User: The target is a PAS domain-containing protein from Methanomicrobium, and the binder is a nanobody. Each chain is numbered straight along the sequence shown.
Target sequence: MSRHIEECRRELARVIDLLRDEPRGLSITDISKSLDMNRNSVSKYLNMLVISGRADMRTVGVAKVYFLSSRVPISSLLDFSSDAVLVLNGSQEIVLANANFLAFSGRKPDDVIGKRLPETALPVVSRAEITRQVGEVLRKPEGGREIEWEDDSNGFFFLIKLIPTVFDDGSPGIAVIMEDVTAIKRALRGTEEPAE
Starting nanobody, the first baseline: DVQLQESGGGSVQAGGSLTLSCTASGLILRRYSMGWYRQAPGKERELIATIDVLGGIYYKDSVQGRFIITRDNTGDNTKSTVTLQMNRLKPEDTAVYYCNTRSWRGGAETWGQGTRVTVSS

Here is the predicted structure of the unmutated complex.
Amino acid sequence: MSRHIEECRRELARVIDLLRDEPRGLSITDISKSLDMNRNSVSKYLNMLVISGRADMRTVGVAKVYFLSSRVPISSLLDFSSDAVLVLNGSQEIVLANANFLAFSGRKPDDVIGKRLPETALPVVSRAEITRQVGEVLRKPEGGREIEWEDDSNGFFFLIKLIPTVFDDGSPGIAVIMEDVTAIKRALRGTEEPAE
Amino acid sequence: DVQLQESGGGSVQAGGSLTLSCTASGLILRRYSMGWYRQAPGKERELIATIDVLGGIYYKDSVQGRFIITRDNTGDNTKSTVTLQMNRLKPEDTAVYYCNTRSWRGGAETWGQGTRVTVSS
């Protein structure tokens, strides 16, 4: 059983990687030929991706083509477990805050969950520039945004990712992810700045 | 491992002031939030004031304007002291007050042992 599951995961990853390289979409036949994978397996993996919201399908002529969705399911956000993460609903109410965000802000879930982001005083993410862009992405998702944030006072550099999401009931949402890029930024500055 | 030493507390009449102090040692980087919680008998422990990783300050509405939280780090960055100045104390401020630290990015949460504050009418 574990070997079969691992093989399926590896084959699914190959399908995803191929779709990533072809945003205009591929048919089952295209994928089957490119990966040397039988059509029944390809069809199964594509259906799994469509049901989970990670891929979409459209008709081009008489053929069905599959492509990666511009939306990200909430379950995919678990990959950002080392970053600070908030998930908001369409009204900008906080429905999830991971442990890293709670530690960063010094808050408990009861002080964060259920609050509207623009009405909070949470570090970085409650700034007008951030909340305005959250609103814009909720109205017009188009794959989200990345915002560079510099905190000169504390020497932090963050990359803030606004990722359109979808809840299990199909309602719209957005993930606000804060990645600490301080080490990378300092390394780049160290090669370009004069010695003090 | 982070270690916390709390001081201050005691009894005071309504309208009085007290200062609580909490020194955290064993910090490797300045990547901690620190704050104060309190717990009255039969109640849940509640966050009353915190300083986030960037130095931003939060107060619960019930203490806003009366309590002042400040943070001072030693020059070698091995210790951080958080002070809670509590002014215009009321009998409803009577509780055990706990210092708390939480490590940003995978560290542990550490609690102080608690310091009793009693405000008599």
The structures and binding effects discussed here are all computed; plausible as they may be, none has been measured. The first candidate carries R31Y, in CDR1. How does predicted affinity change?

Model: Predicted affinity rises, so R31Y is carried forward into the baseline. In the starting model, the binder's R31 has no steady contact with the target. Y31 lies against the target's F156, and the neighboring binder residue R30 now packs there too. The likely reason is that an aromatic ring suits a phenylalanine surface better than a charged, flexible chain does.

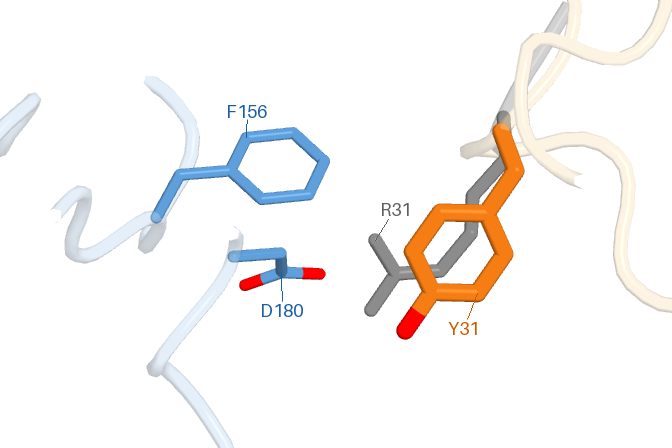
Close-up of R31Y, with the old side chain in gray, the new one in orange and the target's F156 and D180 in blue. The close-ups each come from a single predicted structure, whose polar contacts are dashed; the description keeps to bonds found in a majority of the models.

User: True or false: compared with the baseline, the edits V53I in CDR2 and W104F in CDR3 together change predicted binding very little?

Model: False; predicted binding deteriorates greatly, and the baseline stays as it was. There, V53 pairs backbone to backbone with the target's F104 and packs on F104 and F156. W104 covers A84, A103, F104, F158 and D180. With both edits the model finds no placement it trusts, so there are no new contacts to compare. Both replacements stay hydrophobic, which suggests that shape matters here as well as greasiness. The pair can't say which edit does the harm.

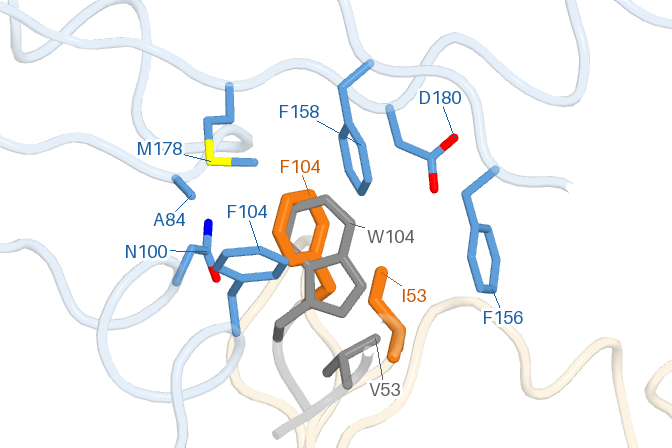
Close-up of W104F and V53I, with the target's A84, N100, F104, F156, F158, M178 and D180.

User: Does Y31L in CDR1 cost us anything in predicted binding?

Model: Yes, a large loss is predicted, and Y31 stays. In the baseline this tyrosine packs on the target's F156. Leucine is also hydrophobic, yet the modelled complex loses its well-defined arrangement. Since neither the original arginine nor leucine does as well as tyrosine, the aromatic ring itself is probably what F156 favors.

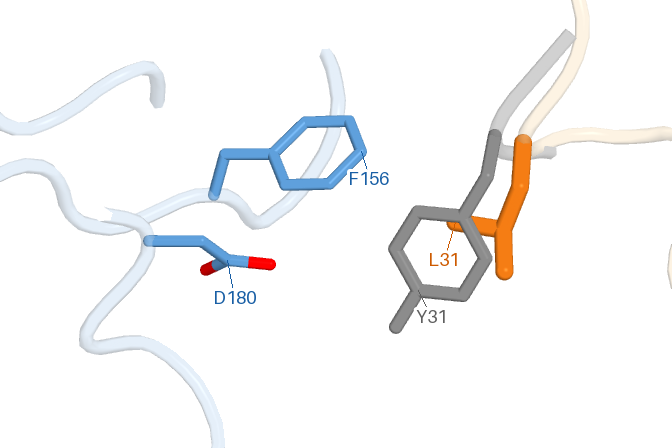
Close-up of Y31L laid onto the earlier design's pose, with the target's F156 and D180.

User: Statement: combining Y31L with V53I would impair recognition of the target. True?

Model: True, recognition is predicted to be badly impaired, and the baseline is kept. Y31 contacts the target's F156, while V53 touches both F156 and F104 and bonds to F104 through its backbone. Neither replacement has a contact that can be read with confidence. Y31L alone already brings a large predicted loss, so this result tells us little about V53I.

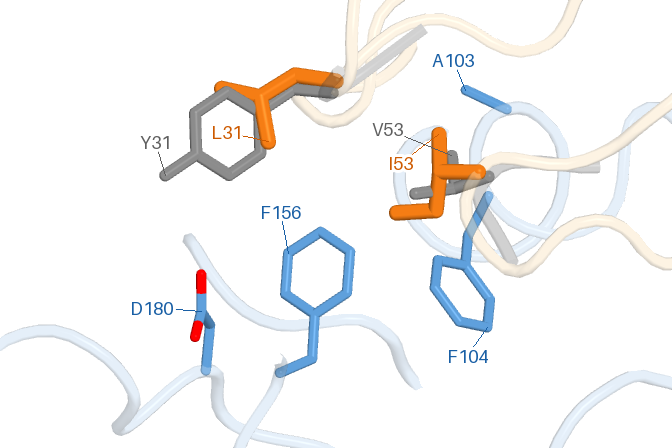
Close-up of V53I and Y31L laid onto the earlier design's pose, with the target's A103, F104, F156 and D180.

User: Would a candidate with Y58I in CDR2 and R102G in CDR3 be preferred over the baseline?

Model: No, the baseline is predicted to bind far better, and it remains in place. Its Y58 packs on the target's R107. Its R102 packs on A103 and G106, and its side chain hydrogen-bonds to the backbone of G106 and R107. The candidate's binding arrangement can't be predicted reliably. Glycine has no side chain to make those bonds, which may explain part of the loss, but Y58I changes at the same time and the two effects can't be separated.

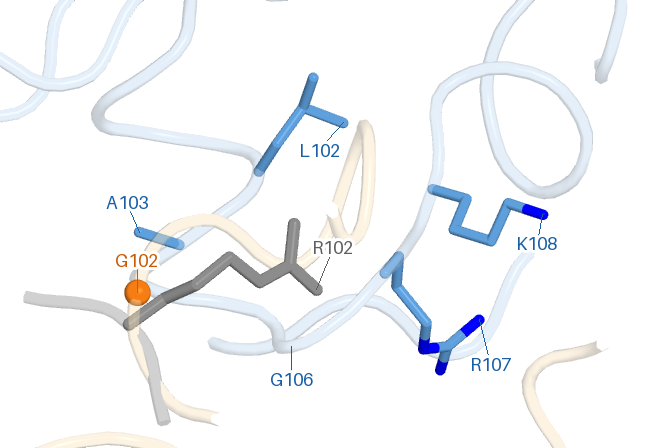
Close-up of R102G laid onto the earlier design's pose, with the target's L102, A103, G106, R107 and K108.

User: Next come S33T in CDR1 and G106R in CDR3. What happens to predicted affinity?

Model: It falls sharply, so neither edit is kept. In the baseline, the side chain of S33 hydrogen-bonds to the backbone of the target's A103, and the binder's G106 only grazes N100. Threonine keeps the hydroxyl that serine uses, so losing that group can't be the explanation. Added bulk is a possible cause, slight at 33 and considerable at 106, but the pair doesn't show which position matters.

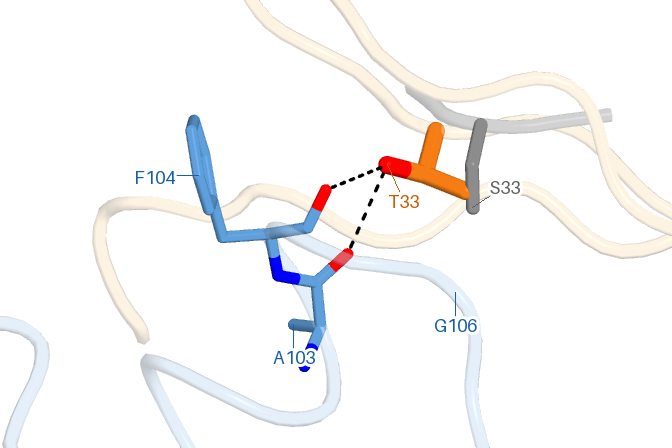
Close-up of S33T, with the target's A103, F104 and G106.

User: True or false: W104F on its own changes predicted binding very little?

Model: False; predicted binding deteriorates greatly, and W104 stays. This edit was seen earlier alongside V53I, and here it proves damaging by itself. The tryptophan spans the target's A84, A103, F104, F158 and D180. Phenylalanine is aromatic too, but smaller, so it probably can't cover the same area. The model gives no dependable pose in which to check that.

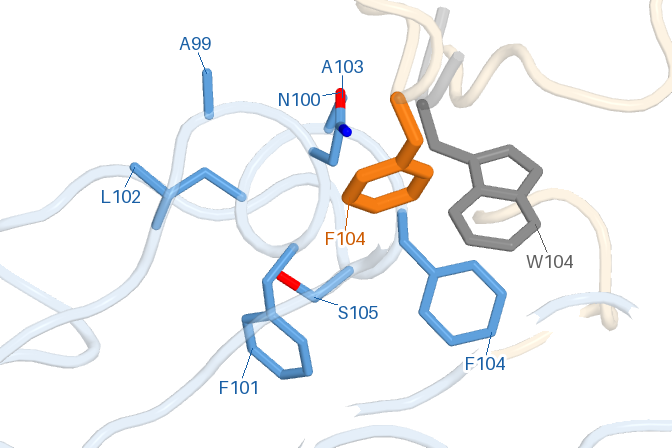
Close-up of W104F laid onto the earlier design's pose, with the target's A99, N100, F101, L102, A103, F104 and S105.

User: Does pairing Y58F with W104R cost us anything in predicted binding?

Model: Yes, the predicted loss is large, and the baseline is unchanged. Y58 packs on the target's R107, and W104 rests on a mostly hydrophobic patch that includes F104 and F158. Arginine might look attractive beside the target's D180, but it gives up the broad aromatic surface, which is a plausible reason for the loss. This candidate alone doesn't show what Y58F contributes.

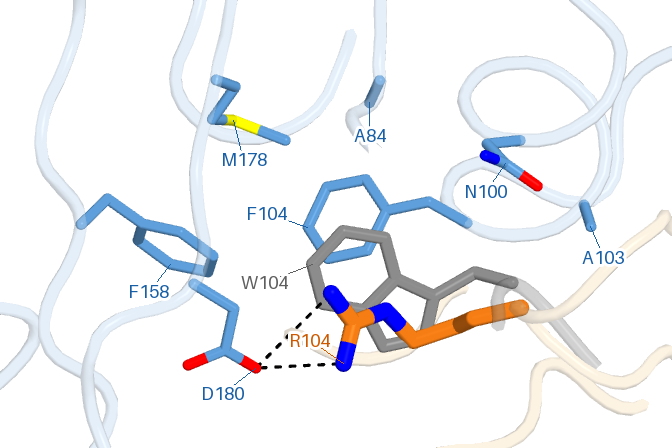
Close-up of W104R, with the target's A84, N100, A103, F104, F158, M178 and D180.

User: Statement: G107A, a very small edit in CDR3, would impair recognition of the target. True?

Model: True, the model predicts a severe impairment, and G107 is retained. The contacts don't explain it, because the binder's G107 makes only a light touch on the target's N100. Glycine is the smallest and most flexible residue, so the loop may depend on one of those properties here. That is a guess, as the variant has no trustworthy pose to examine.

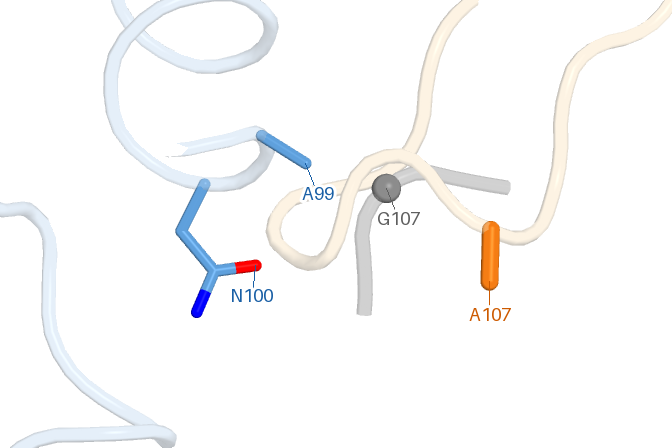
Close-up of G107A laid onto the earlier design's pose, with the target's A99 and N100.

User: Would a candidate with S103D and G106N, both in CDR3, be preferred over the baseline?

Model: Yes, it is predicted to bind better, and both edits join the baseline. Their own contacts hardly change: residue 103 still brushes the target's A103, and residue 106 still brushes N100. The visible gains are next door, where the backbones of the binder's W104 and R105 each form a hydrogen bond to N100. The edits may help indirectly by adjusting the loop, but since they arrive together, neither can be given the credit.

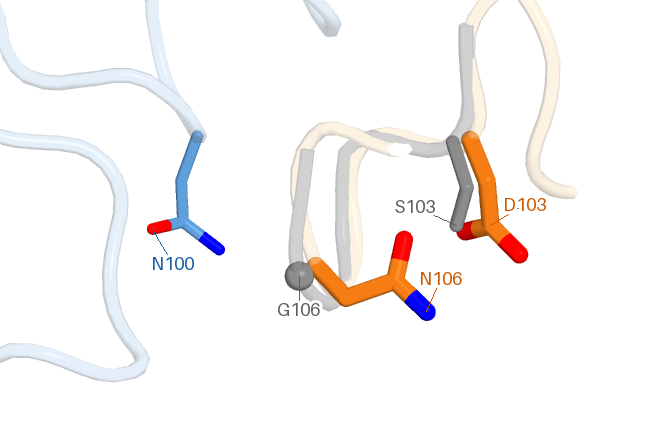
Close-up of G106N and S103D, with the target's N100.

User: Now Y58F alone, in CDR2. How does predicted affinity respond?

Model: Predicted affinity holds steady, so the edit isn't carried forward and Y58 stays. The tyrosine packs on the target's R107. Phenylalanine does the same and also reaches D111, while the binder's L47 gains a contact with K108. Only the hydroxyl is removed, and it had no recorded hydrogen bond to the target, which probably explains why so little changes. It also makes W104R the likelier culprit in the earlier pair.

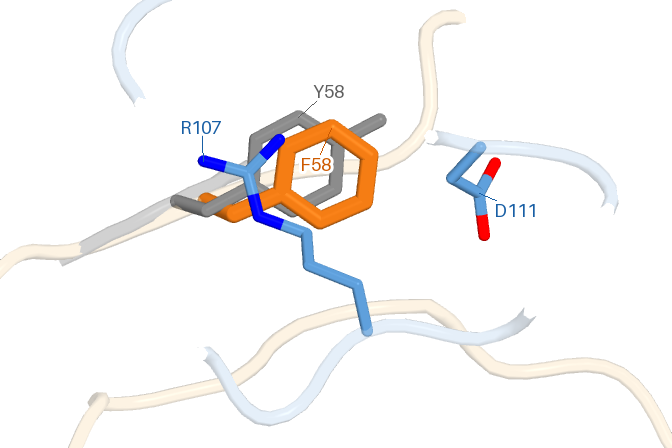
Close-up of Y58F, with the target's R107 and D111.

User: True or false: R102W, in CDR3, changes predicted binding very little?

Model: False; a large deterioration is predicted, and R102 stays. Its side chain hydrogen-bonds to the backbone of the target's G106 and R107 and packs on A103 and G106. It also sits near K108, a like charge that might seem worth removing. Tryptophan removes that charge but can't reproduce arginine's set of hydrogen bonds, which seems the likeliest reason for the loss. The variant itself can't be placed with confidence.

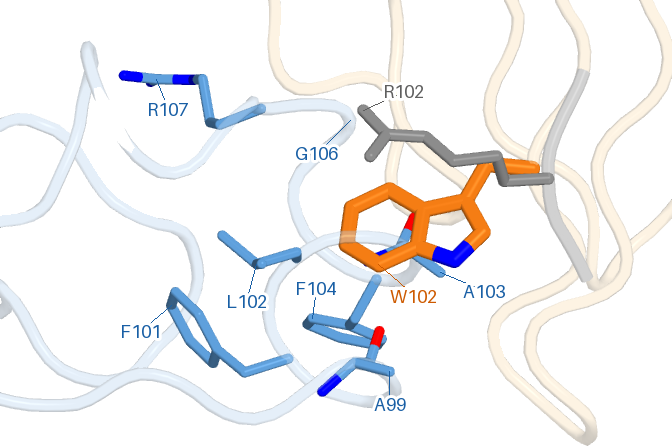
Close-up of R102W laid onto the earlier design's pose, with the target's A99, F101, L102, A103, F104, G106 and R107.

User: Does the CDR2 pair T50W and L54R cost us anything in predicted binding?

Model: Yes, much of the predicted binding is lost, and the baseline stands. T50 packs on the target's G106 and its side chain hydrogen-bonds to that residue's backbone. L54 packs on F104, D151, N154 and F156, with a backbone hydrogen bond to N154. The new interface can't be resolved. Placing a charge beside two phenylalanines is one plausible problem, but the bulky tryptophan at 50 could be equally harmful.

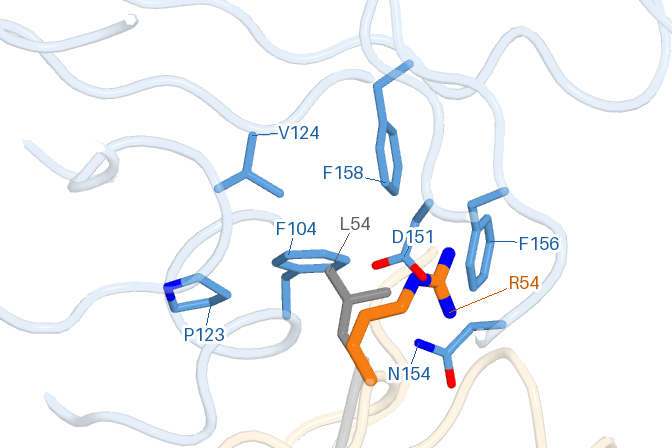
Close-up of L54R laid onto the earlier design's pose, with the target's F104, P123, V124, D151, N154, F156 and F158.

User: Statement: R30M together with S33R, both in CDR1, would impair recognition of the target. True?

Model: True, and the predicted impairment is large, so both original residues remain. R30 packs on the target's F156 and its side chain hydrogen-bonds to the backbone of G155, although it lies near the like-charged R186. S33 hydrogen-bonds to the backbone of A103. Methionine relieves the charge clash but can't replace arginine's hydrogen bond, a likely cost. The much larger residue at 33 may also contribute, and the two aren't tested apart.

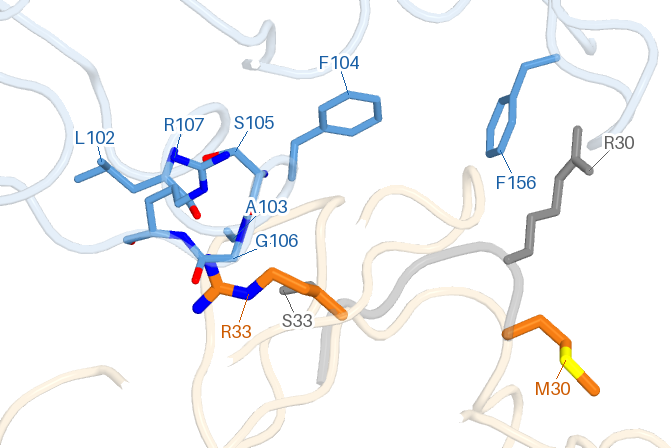
Close-up of R30M and S33R laid onto the earlier design's pose, with the target's L102, A103, F104, S105, G106, R107 and F156.

User: Would a candidate with S33M and V53I be preferred over the baseline?

Model: No, the baseline is predicted to bind far better and is kept. S33 bonds to the backbone of the target's A103, and V53 packs on F104 and F156 while pairing with F104 through its backbone. Methionine is longer than serine and has no hydroxyl, so losing the bond to A103 is a reasonable suspect. V53I may share the blame, and no reliable pose is available to settle it.

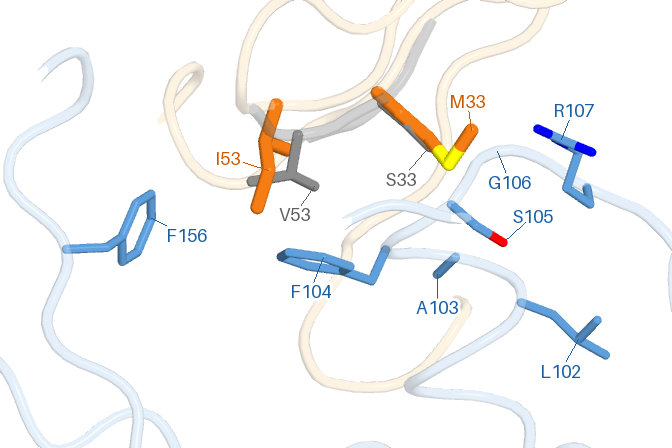
Close-up of V53I and S33M laid onto the earlier design's pose, with the target's L102, A103, F104, S105, G106, R107 and F156.

User: What do D103G and G107D, both in CDR3, do to predicted affinity?

Model: They lower it greatly, and the baseline is unchanged. D103 only grazes the target's A103, and G107 lightly meets A99 and A103, so the contacts don't account for so large a drop. G107A was also predicted to be very damaging, which suggests that position 107 tolerates little beyond glycine. D103G could still add to the harm.

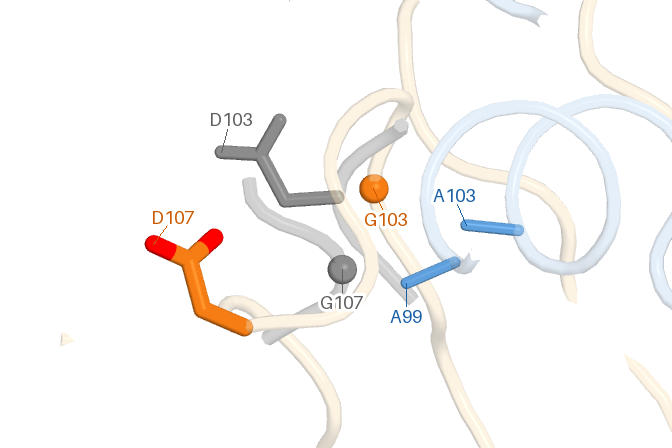
Close-up of G107D and D103G laid onto the earlier design's pose, with the target's A99 and A103.

User: True or false: V53M, in CDR2, changes predicted binding very little?

Model: False; predicted binding deteriorates greatly, and V53 stays. The valine packs on the target's F104 and F156 and shares a backbone pairing with F104. Methionine is hydrophobic as well, but longer, so a lack of room is the likely problem. The model can't settle on a pose that would confirm it.

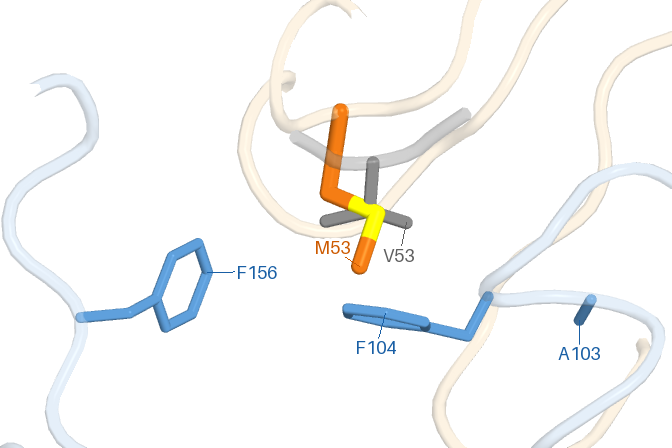
Close-up of V53M laid onto the earlier design's pose, with the target's A103, F104 and F156.

User: Which design stands best overall, and how does it compare with the start?

Model: The best is the baseline carrying R31Y, S103D and G106N, predicted to bind far better than the starting nanobody, with a confidently modelled interface.
Best design: DVQLQESGGGSVQAGGSLTLSCTASGLILRYYSMGWYRQAPGKERELIATIDVLGGIYYKDSVQGRFIITRDNTGDNTKSTVTLQMNRLKPEDTAVYYCNTRDWRNGAETWGQGTRVTVSS

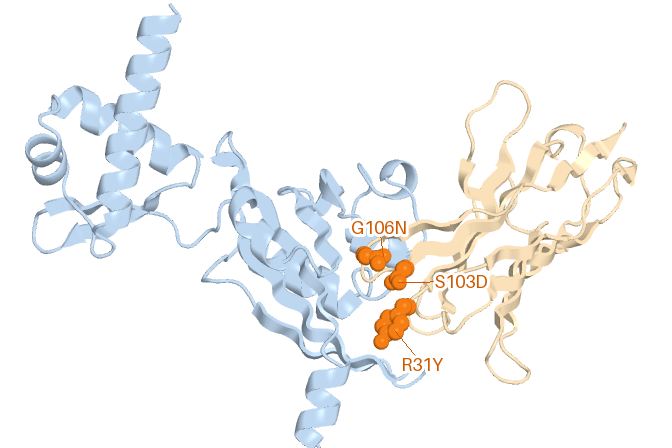
The whole final complex, with the target in pale blue, the binder in pale orange and the side chains that differ from the start as orange spheres.

User: So what does this target want from a binder?

Model: The predictions favor a binder that covers the hydrophobic surface around the target's F104, F156 and F158 and also hydrogen-bonds to the exposed backbone nearby.

For the hydrophobic part, position 104 favors tryptophan: phenylalanine alone fails, and arginine fails alongside a Y58F edit that is neutral by itself. Position 31 favors tyrosine over arginine or leucine. Position 53 favors compact valine; methionine alone is costly, while isoleucine was only tried with other edits. L54 fits the same surface, though the case against arginine there is clouded by T50W.

For the polar part, R102 reaches the backbone of the target's G106 and R107. Tryptophan can't stand in for it, and glycine also fails, though in a pair. S33 bonds to the backbone of A103, and every candidate that enlarges it loses, but always with a second edit. R30 and T50 make similar bonds and are best kept, with the same reservation.

Position 58 is more forgiving, since tyrosine and phenylalanine are predicted to do equally well against R107. In CDR3, glycine at 107 looks important for reasons the contacts don't reveal, while aspartate at 103 with asparagine at 106 helps as a pair. What to avoid, then, is extra bulk at 53, a smaller or charged residue at 104, the loss of arginine at 102, and any side chain at 107.